User: The target is a four helix bundle protein: MVNKQSDWEDVYDRRVSNMVRECMVILEGLVPDDKQRSPLRQLMRRTIYNATDGLKSDLVNMGLQRKQEDFKFPT
The starting minibinder is: MSEEEERAEKSRELFRLMSILERKVRHEFVNEIGSELKKNGVKDKEKIKRVIKRMIPVVVDRFLELLIKIFFN

Predicted starting complex, target first:
Amino acid sequence: MVNKQSDWEDVYDRRVSNMVRECMVILEGLVPDDKQRSPLRQLMRRTIYNATDGLKSDLVNMGLQRKQEDFKFPT
Amino acid sequence: MSEEEERAEKSRELFRLMSILERKVRHEFVNEIGSELKKNGVKDKEKIKRVIKRMIPVVVDRFLELLIKIFFN
């Protein structure tokens, strides 16, 4: 079953790693001087995690049974 | 609440979350990556802007895929 909490955490972390790789390709293409890019790989990873702070928990919770279809509004 | 009203509410929530995500990603890329590039001697502000503009959708689009699965799956 793919909706367990650990499965969603793995999906999130894998996507961040792919994002870092793709962003570094963009950066290398536009800023070819290695000295100007160091040490950006680890900073890129940290930056993406910081930009999505809290979203990982929200995505995991929404993908599990804790997300309700009632949208938290009175009906 | 009708099924169409539920889908419309999910769509509005999705767009709100995506707007927030894009702003957060832009903010962090400018403050962290842009600043580090300037610190490392990249003086061309337009190049820095171009790098950031190309990286934002890499993050935003990958998370949009997940949000769509959650909201509409």
């Amino acid at each position: 079953m793919v909706n367990k909490q650990s499965d969603w955490e793995d999906v999130y972390d894998r996507r961040v790693s792919n994002m870092v790789r793709e962003c570094m390709v963009i950066l290398e293409g536009l800023v070819p001087d290695d000295k100007q890019r160091s040490p950006l790989r680890q900073l890129m990873r940290r930056t993406i995690y910081n930009a999505t702070d809290g979203l990982k928990s929200d995505l995991v919770n929404m993908g599990l049974q804790r997300k309700q279809e009632d949208f938290k509004f009175p009906t | 609440m009708s099924e169409e009203e539920e889908r419309a509410e999910k769509s509005r929530e999705l767009f709100r979350l995506m707007s927030i995500l894009e702003r957060k990603v832009r903010h962090e890329f400018v403050n962290e990556i842009g600043s580090e590039l300037k610190k490392n001697g990249v003086k061309d502000k337009e190049k820095i802007k171009r790098v950031i503009k190309r990286m934002i959708p890499v993050v935003v689009d990958r998370f949009l895929e997940l949000l769509i699965k959650i909201f509409f799956n």

Model: All structures and outcomes here come from computational predictions of the binding interface, not from measurements.

User: Would K24→L + I33→V tighten or loosen the grip on the target?

Model: Loosen it, the prediction says. In the binder's first helix, I33 lies against target L43, M44 and T47, while the shorter valine reaches only M44. Position 24 grazes target A51 either way, so lost nonpolar coverage at 33 is the likelier cause.

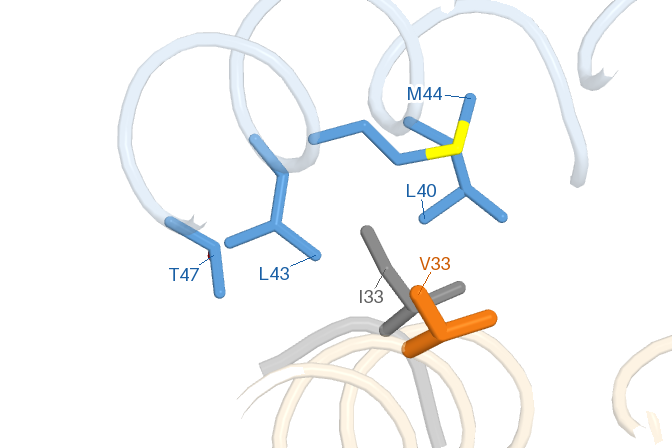
I33→V beside target L43, M44 and T47, with the old side chain gray, the new one orange and target residues blue. Each close-up shows one of several predicted models, with close polar atoms joined by dashes; the text follows the consensus of the predictions, so the two can differ.

User: Would you expect F63→L + L66→F + K69→Q to loosen the hold?

Model: No, the predicted hold is far tighter, and this candidate becomes the baseline. In the binder's second helix, F66 settles against target W8, V11, Y12 and R15, a patch leucine hardly reached. Q69 hydrogen-bonds to target R15, replacing a nearby like charge. L63 keeps target Y12, M19 and T52 but gives up L55. Aromatic packing and reduced repulsion may both help, though neither is isolated.

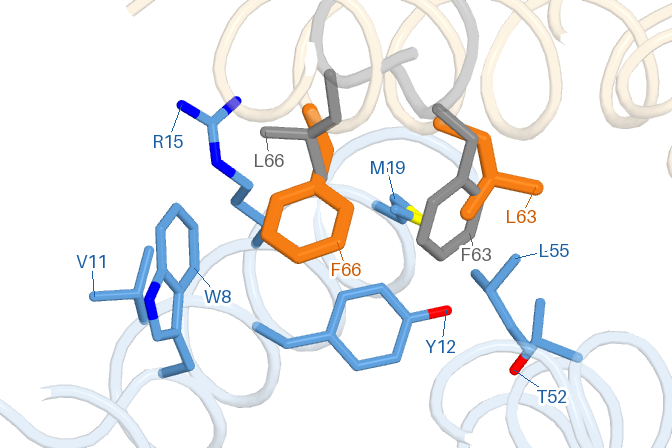
F63→L and L66→F among target W8, V11, Y12, R15, M19, T52 and L55.

User: How does L21→K + K24→V + L67→D fare against the baseline?

Model: Far worse, as modelled. Binder position 21 switches from target T52 to L55, 24 stays on A51, and 67 stays on L59. Both new charges therefore sit against leucines, where shedding water is probably costly.

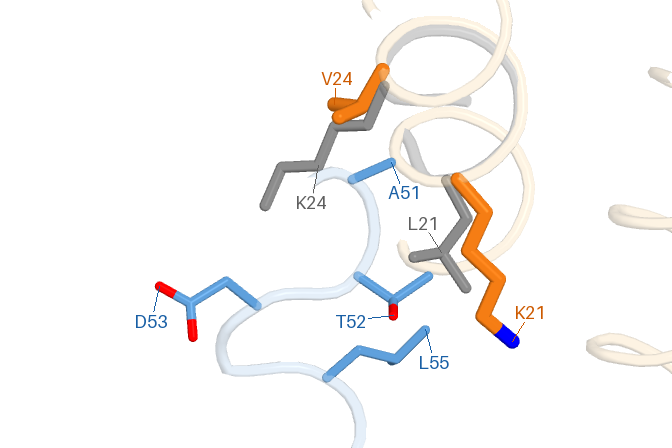
L21→K and K24→V near target A51, T52 and L55.

User: Is F29→W + R62→L affinity-enhancing, affinity-reducing or neutral?

Model: Strongly affinity-reducing, by prediction. Binder W29 keeps target M44, T47 and I48 and adds a hydrogen bond to T47, but binder V25 and E28 lose target A51, suggesting that the larger ring crowds the fit. Binder L62 keeps target M19 but forfeits arginine's salt bridge to E22.

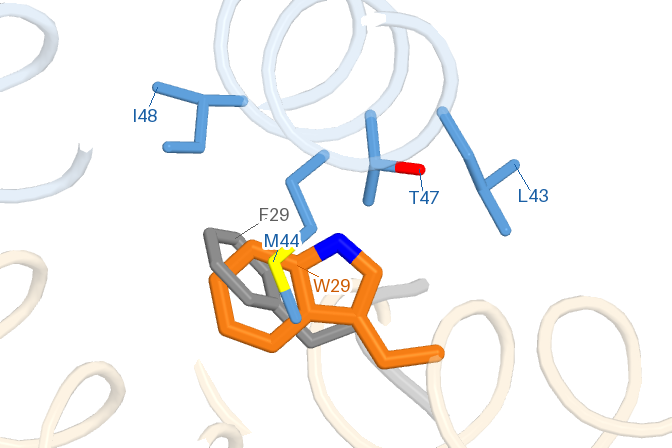
F29→W against target M44, T47 and I48.

User: Does E36→D + R54→V + V58→S make the binder less effective?

Model: Yes, far less in the prediction, which finds no reliable binding arrangement. In the baseline, binder E36 rests on target L40 and L43, R54 on I26, and V58 on E22 and C23. Shortening all three may strip away too much packing.

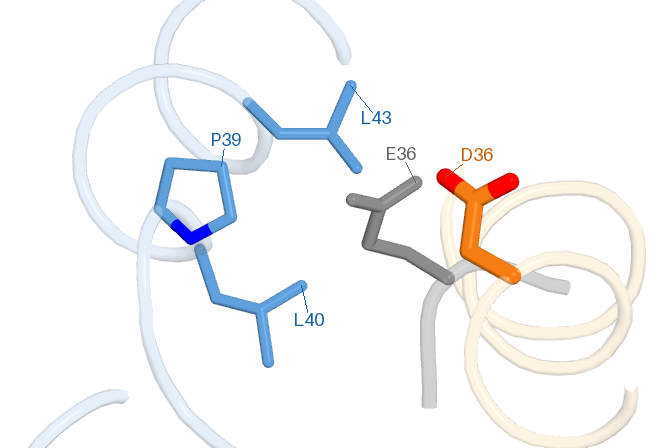
E36→D near target L40 and L43, with the candidate overlaid on the baseline's pose.

User: Gain, loss or no change from E28→T + L37→W?

Model: A large predicted loss, with the binder's placement uncertain. In its first helix, E28 had touched target N50 and A51, and L37 had touched target L27 and L40. Tryptophan may be too bulky there, but there are no dependable new contacts to judge by.

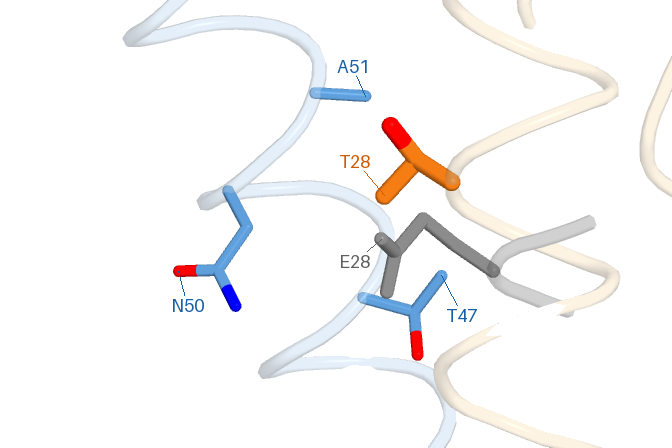
E28→T near target T47, N50 and A51.

User: Would V51→G + V58→A + R62→Q tighten or loosen the grip?

Model: Neither, likely, going by the model. Along the binder's second helix, G51 only brushes target L30, which valine had pressed against, and A58 keeps target E22 but loses C23. Binder Q62 trades the salt bridge to target E22 for a hydrogen bond to R15, which may offset the thinner packing.

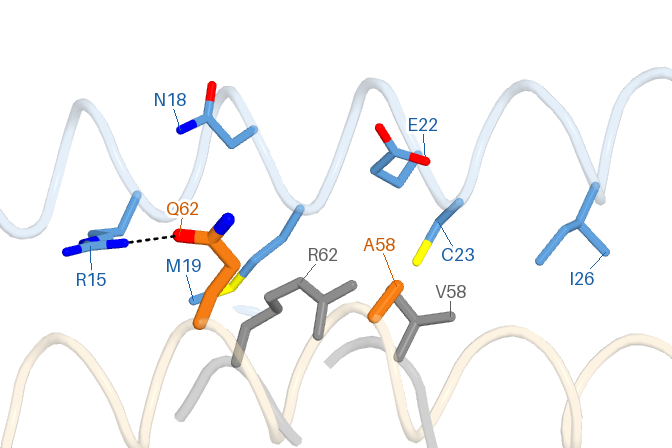
R62→Q and V58→A near target R15, M19, E22 and C23.

User: Would you expect E28→M + F71→K to loosen the hold?

Model: Yes, it is predicted to loosen. Binder M28 keeps target A51 but loses N50. Near the binder's C-terminus, F71 had covered target M62 and L64, whereas lysine just skims M62 and R66. A positive charge seems poorly suited to that nonpolar patch beside an arginine.

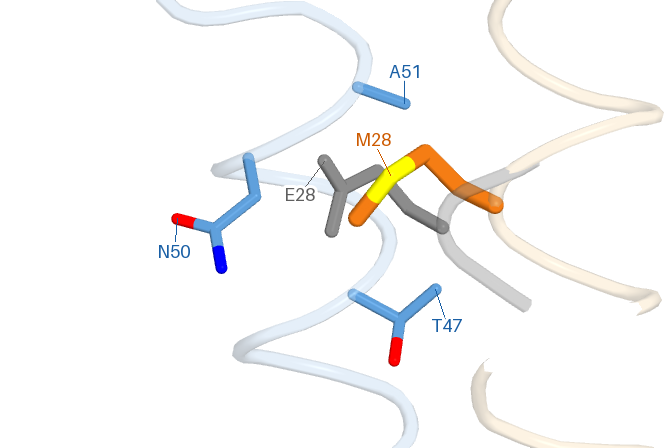
E28→M near target T47, N50 and A51.

User: How does L17→F + F29→Y + R54→M compare with the baseline?

Model: It fares worse in the prediction. Binder F17 builds packing on target L55, D58, L59 and M62, and M54 keeps target I26. Binder Y29, however, loses target M44, perhaps because its hydroxyl fits poorly in that greasy site. Added contacts alone do not ensure improvement.

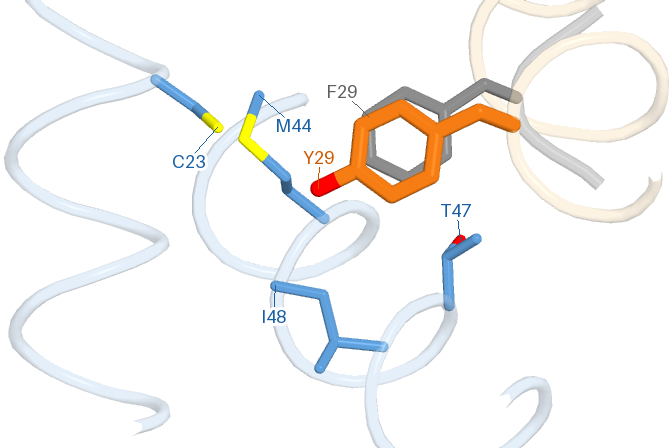
F29→Y near target M44, T47 and I48.

User: How would you classify the effect of V25→M + L67→F on affinity?

Model: Affinity-reducing, as computed. Binder M25 adds target I48 to its contact with A51, F67 stays on target L59, and binder E28 slips off target N50. Extra bulk may disturb the fit, but the contacts don't clearly explain the loss.

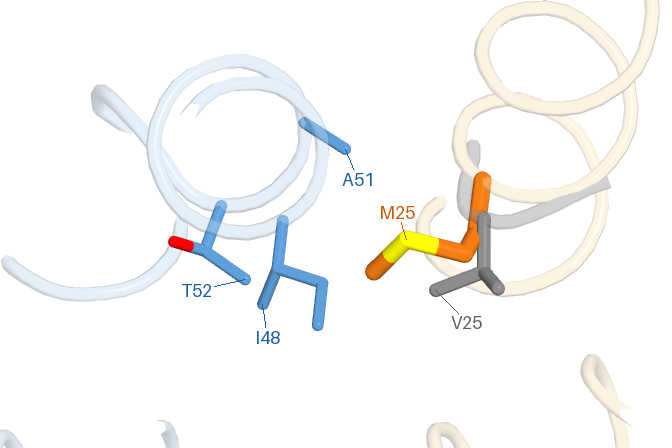
V25→M beside target I48, A51 and T52.

User: Does L37→I + K47→Y make the binder less effective?

Model: Yes, it is predicted to be much less effective, and no trustworthy pose emerges. Binder L37 had met target L27 and L40, while K47, in the second helix, lay just within reach of target L30 and V31. Isoleucine's branching or tyrosine's bulk could be responsible.

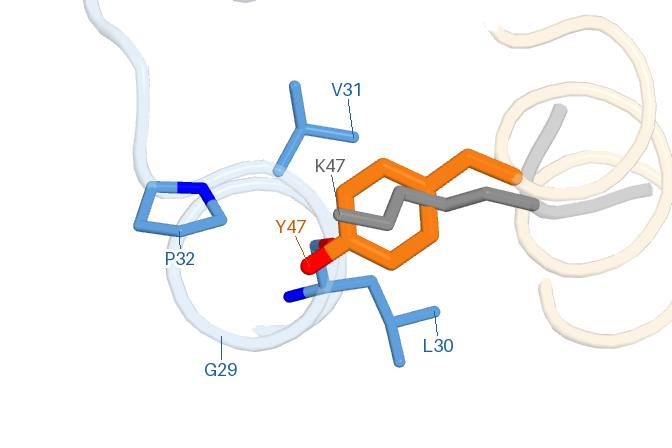
K47→Y near target L30, V31 and P32.

User: Gain, loss or no change from E28→N + F29→W + F66→Y?

Model: A large computed loss. Binder N28 leaves target N50 and A51 to hydrogen-bond with T47, and Y66 swaps packing on target W8 for a hydrogen bond to its backbone. Binder W29 keeps phenylalanine's partners, but neighboring V25 again loses target A51, consistent with crowding by tryptophan.

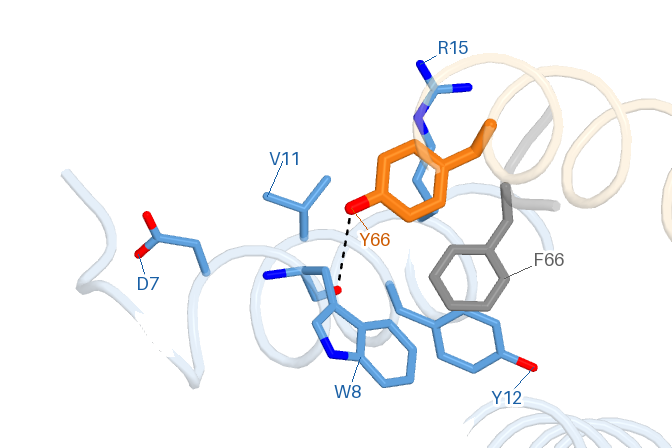
F66→Y beside target W8, V11, Y12 and R15.

User: Would N40→M + F71→L tighten or loosen the grip?

Model: Tighten it, according to the prediction, so both changes enter the baseline. At the end of the binder's first helix, N40 had hydrogen-bonded to the backbone of target Q36 and S38. Methionine instead nestles against target V31, Q36 and L40. Binder L71 keeps target M62 but releases L64. Nonpolar packing at 40 plausibly outweighs the lost bonds, though the changes are not tested separately.

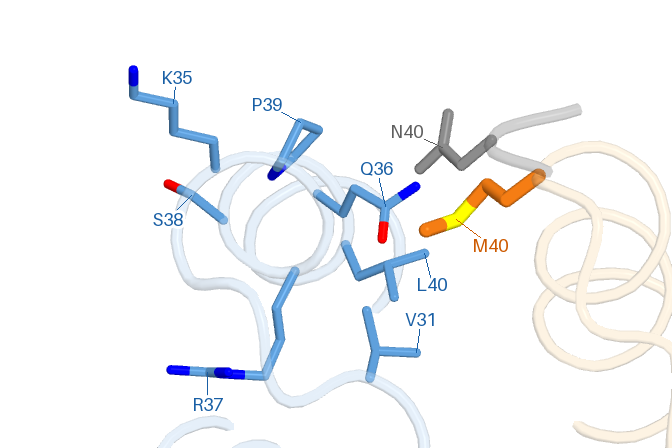
N40→M among target V31, Q36, S38 and L40.

User: Would you expect K10→R + E13→Q + R62→Q to loosen the hold?

Model: No, the modelled hold is about the same, so the baseline stays. Binder position 10 makes no lasting contact, and 13 touches target M62 either way. Binder Q62 keeps target M19 and again exchanges the E22 salt bridge for a hydrogen bond to R15.

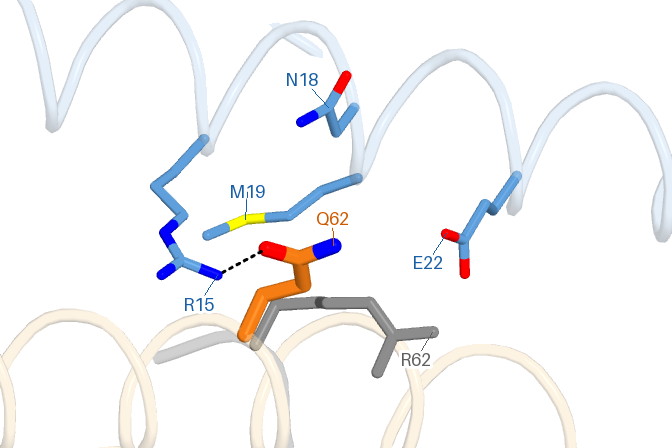
R62→Q near target R15, M19 and E22.

User: How does L37→S + E65→K fare against the baseline?

Model: Far worse in the model, and the binder shifts position. Its small, polar S37 abandons target L27 and L30, while K65 loses glutamate's salt bridge to target R15. New polar contacts form elsewhere, but apparently cannot replace those anchors.

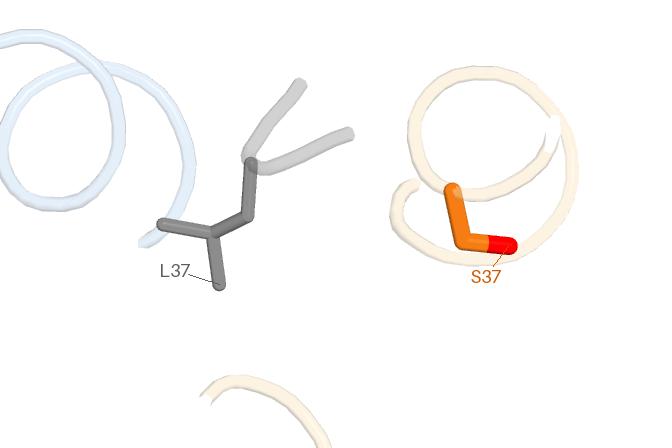
L37→S with the baseline overlaid on the new pose, where no target residue is near enough to draw.

User: Is E36→D + K47→H + L63→F affinity-enhancing, affinity-reducing or neutral?

Model: It is predicted to reduce affinity. Binder D36 loses target L40, and H47 loses lysine's hydrogen bond to the backbone of target G29. Binder F63 regains target L55, but F66 comes off target W8. Any of these losses could contribute.

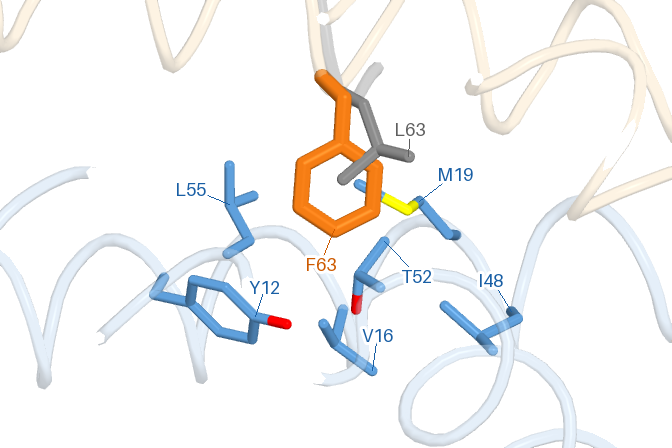
L63→F among target Y12, M19, T52 and L55.

User: Does E32→Q + R62→Q make the binder less effective?

Model: No, it is expected to bind about equally well, and the baseline stands. Binder position 32 rests on target T47 with or without its charge. Binder Q62 once more holds target M19 and hydrogen-bonds to R15, suggesting that the E22 salt bridge is replaceable.

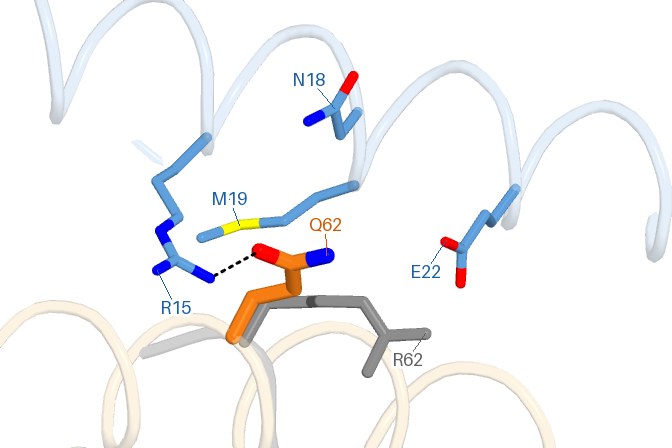
R62→Q beside target R15, M19 and E22.

User: Which design is best overall, and what does this target want?

Model: The best carries N40→M + F63→L + L66→F + K69→Q + F71→L. It has a confidently modelled interface and is predicted to bind far better than the start.
Its sequence is: MSEEEERAEKSRELFRLMSILERKVRHEFVNEIGSELKKMGVKDKEKIKRVIKRMIPVVVDRLLEFLIQILFN

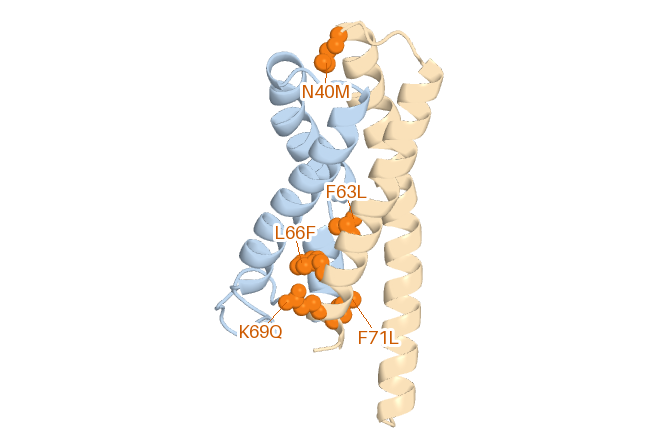
The final complex, with the target pale blue, the binder pale orange and side chains that differ from the start as orange spheres.

The predictions favor well-fitted nonpolar side chains along both binder helices, although grouped changes make each position's role an inference. In the first helix, that means F29 and I33 over target M44 and T47, L37 against target L27 and L30, and M40 against target V31 and L40. In the second, it means aromatic F66 on target W8, V11 and Y12, with leucines at 63, 67 and 71 meeting target M19, L59 and M62, respectively.

Target R15 appears to prefer acidic or neutral polar partners, such as binder E65 and Q69. Binder position 62 accepts arginine or glutamine, and 13 and 32 tolerate glutamine.

The predictions disfavor candidates with charges at binder 21, 67 or 71, larger rings at 29, shorter side chains at 33 or 36, or any of the tested replacements for E28 and L37. Extra bulk or an added hydrogen bond is no sure gain when the surrounding packing suffers.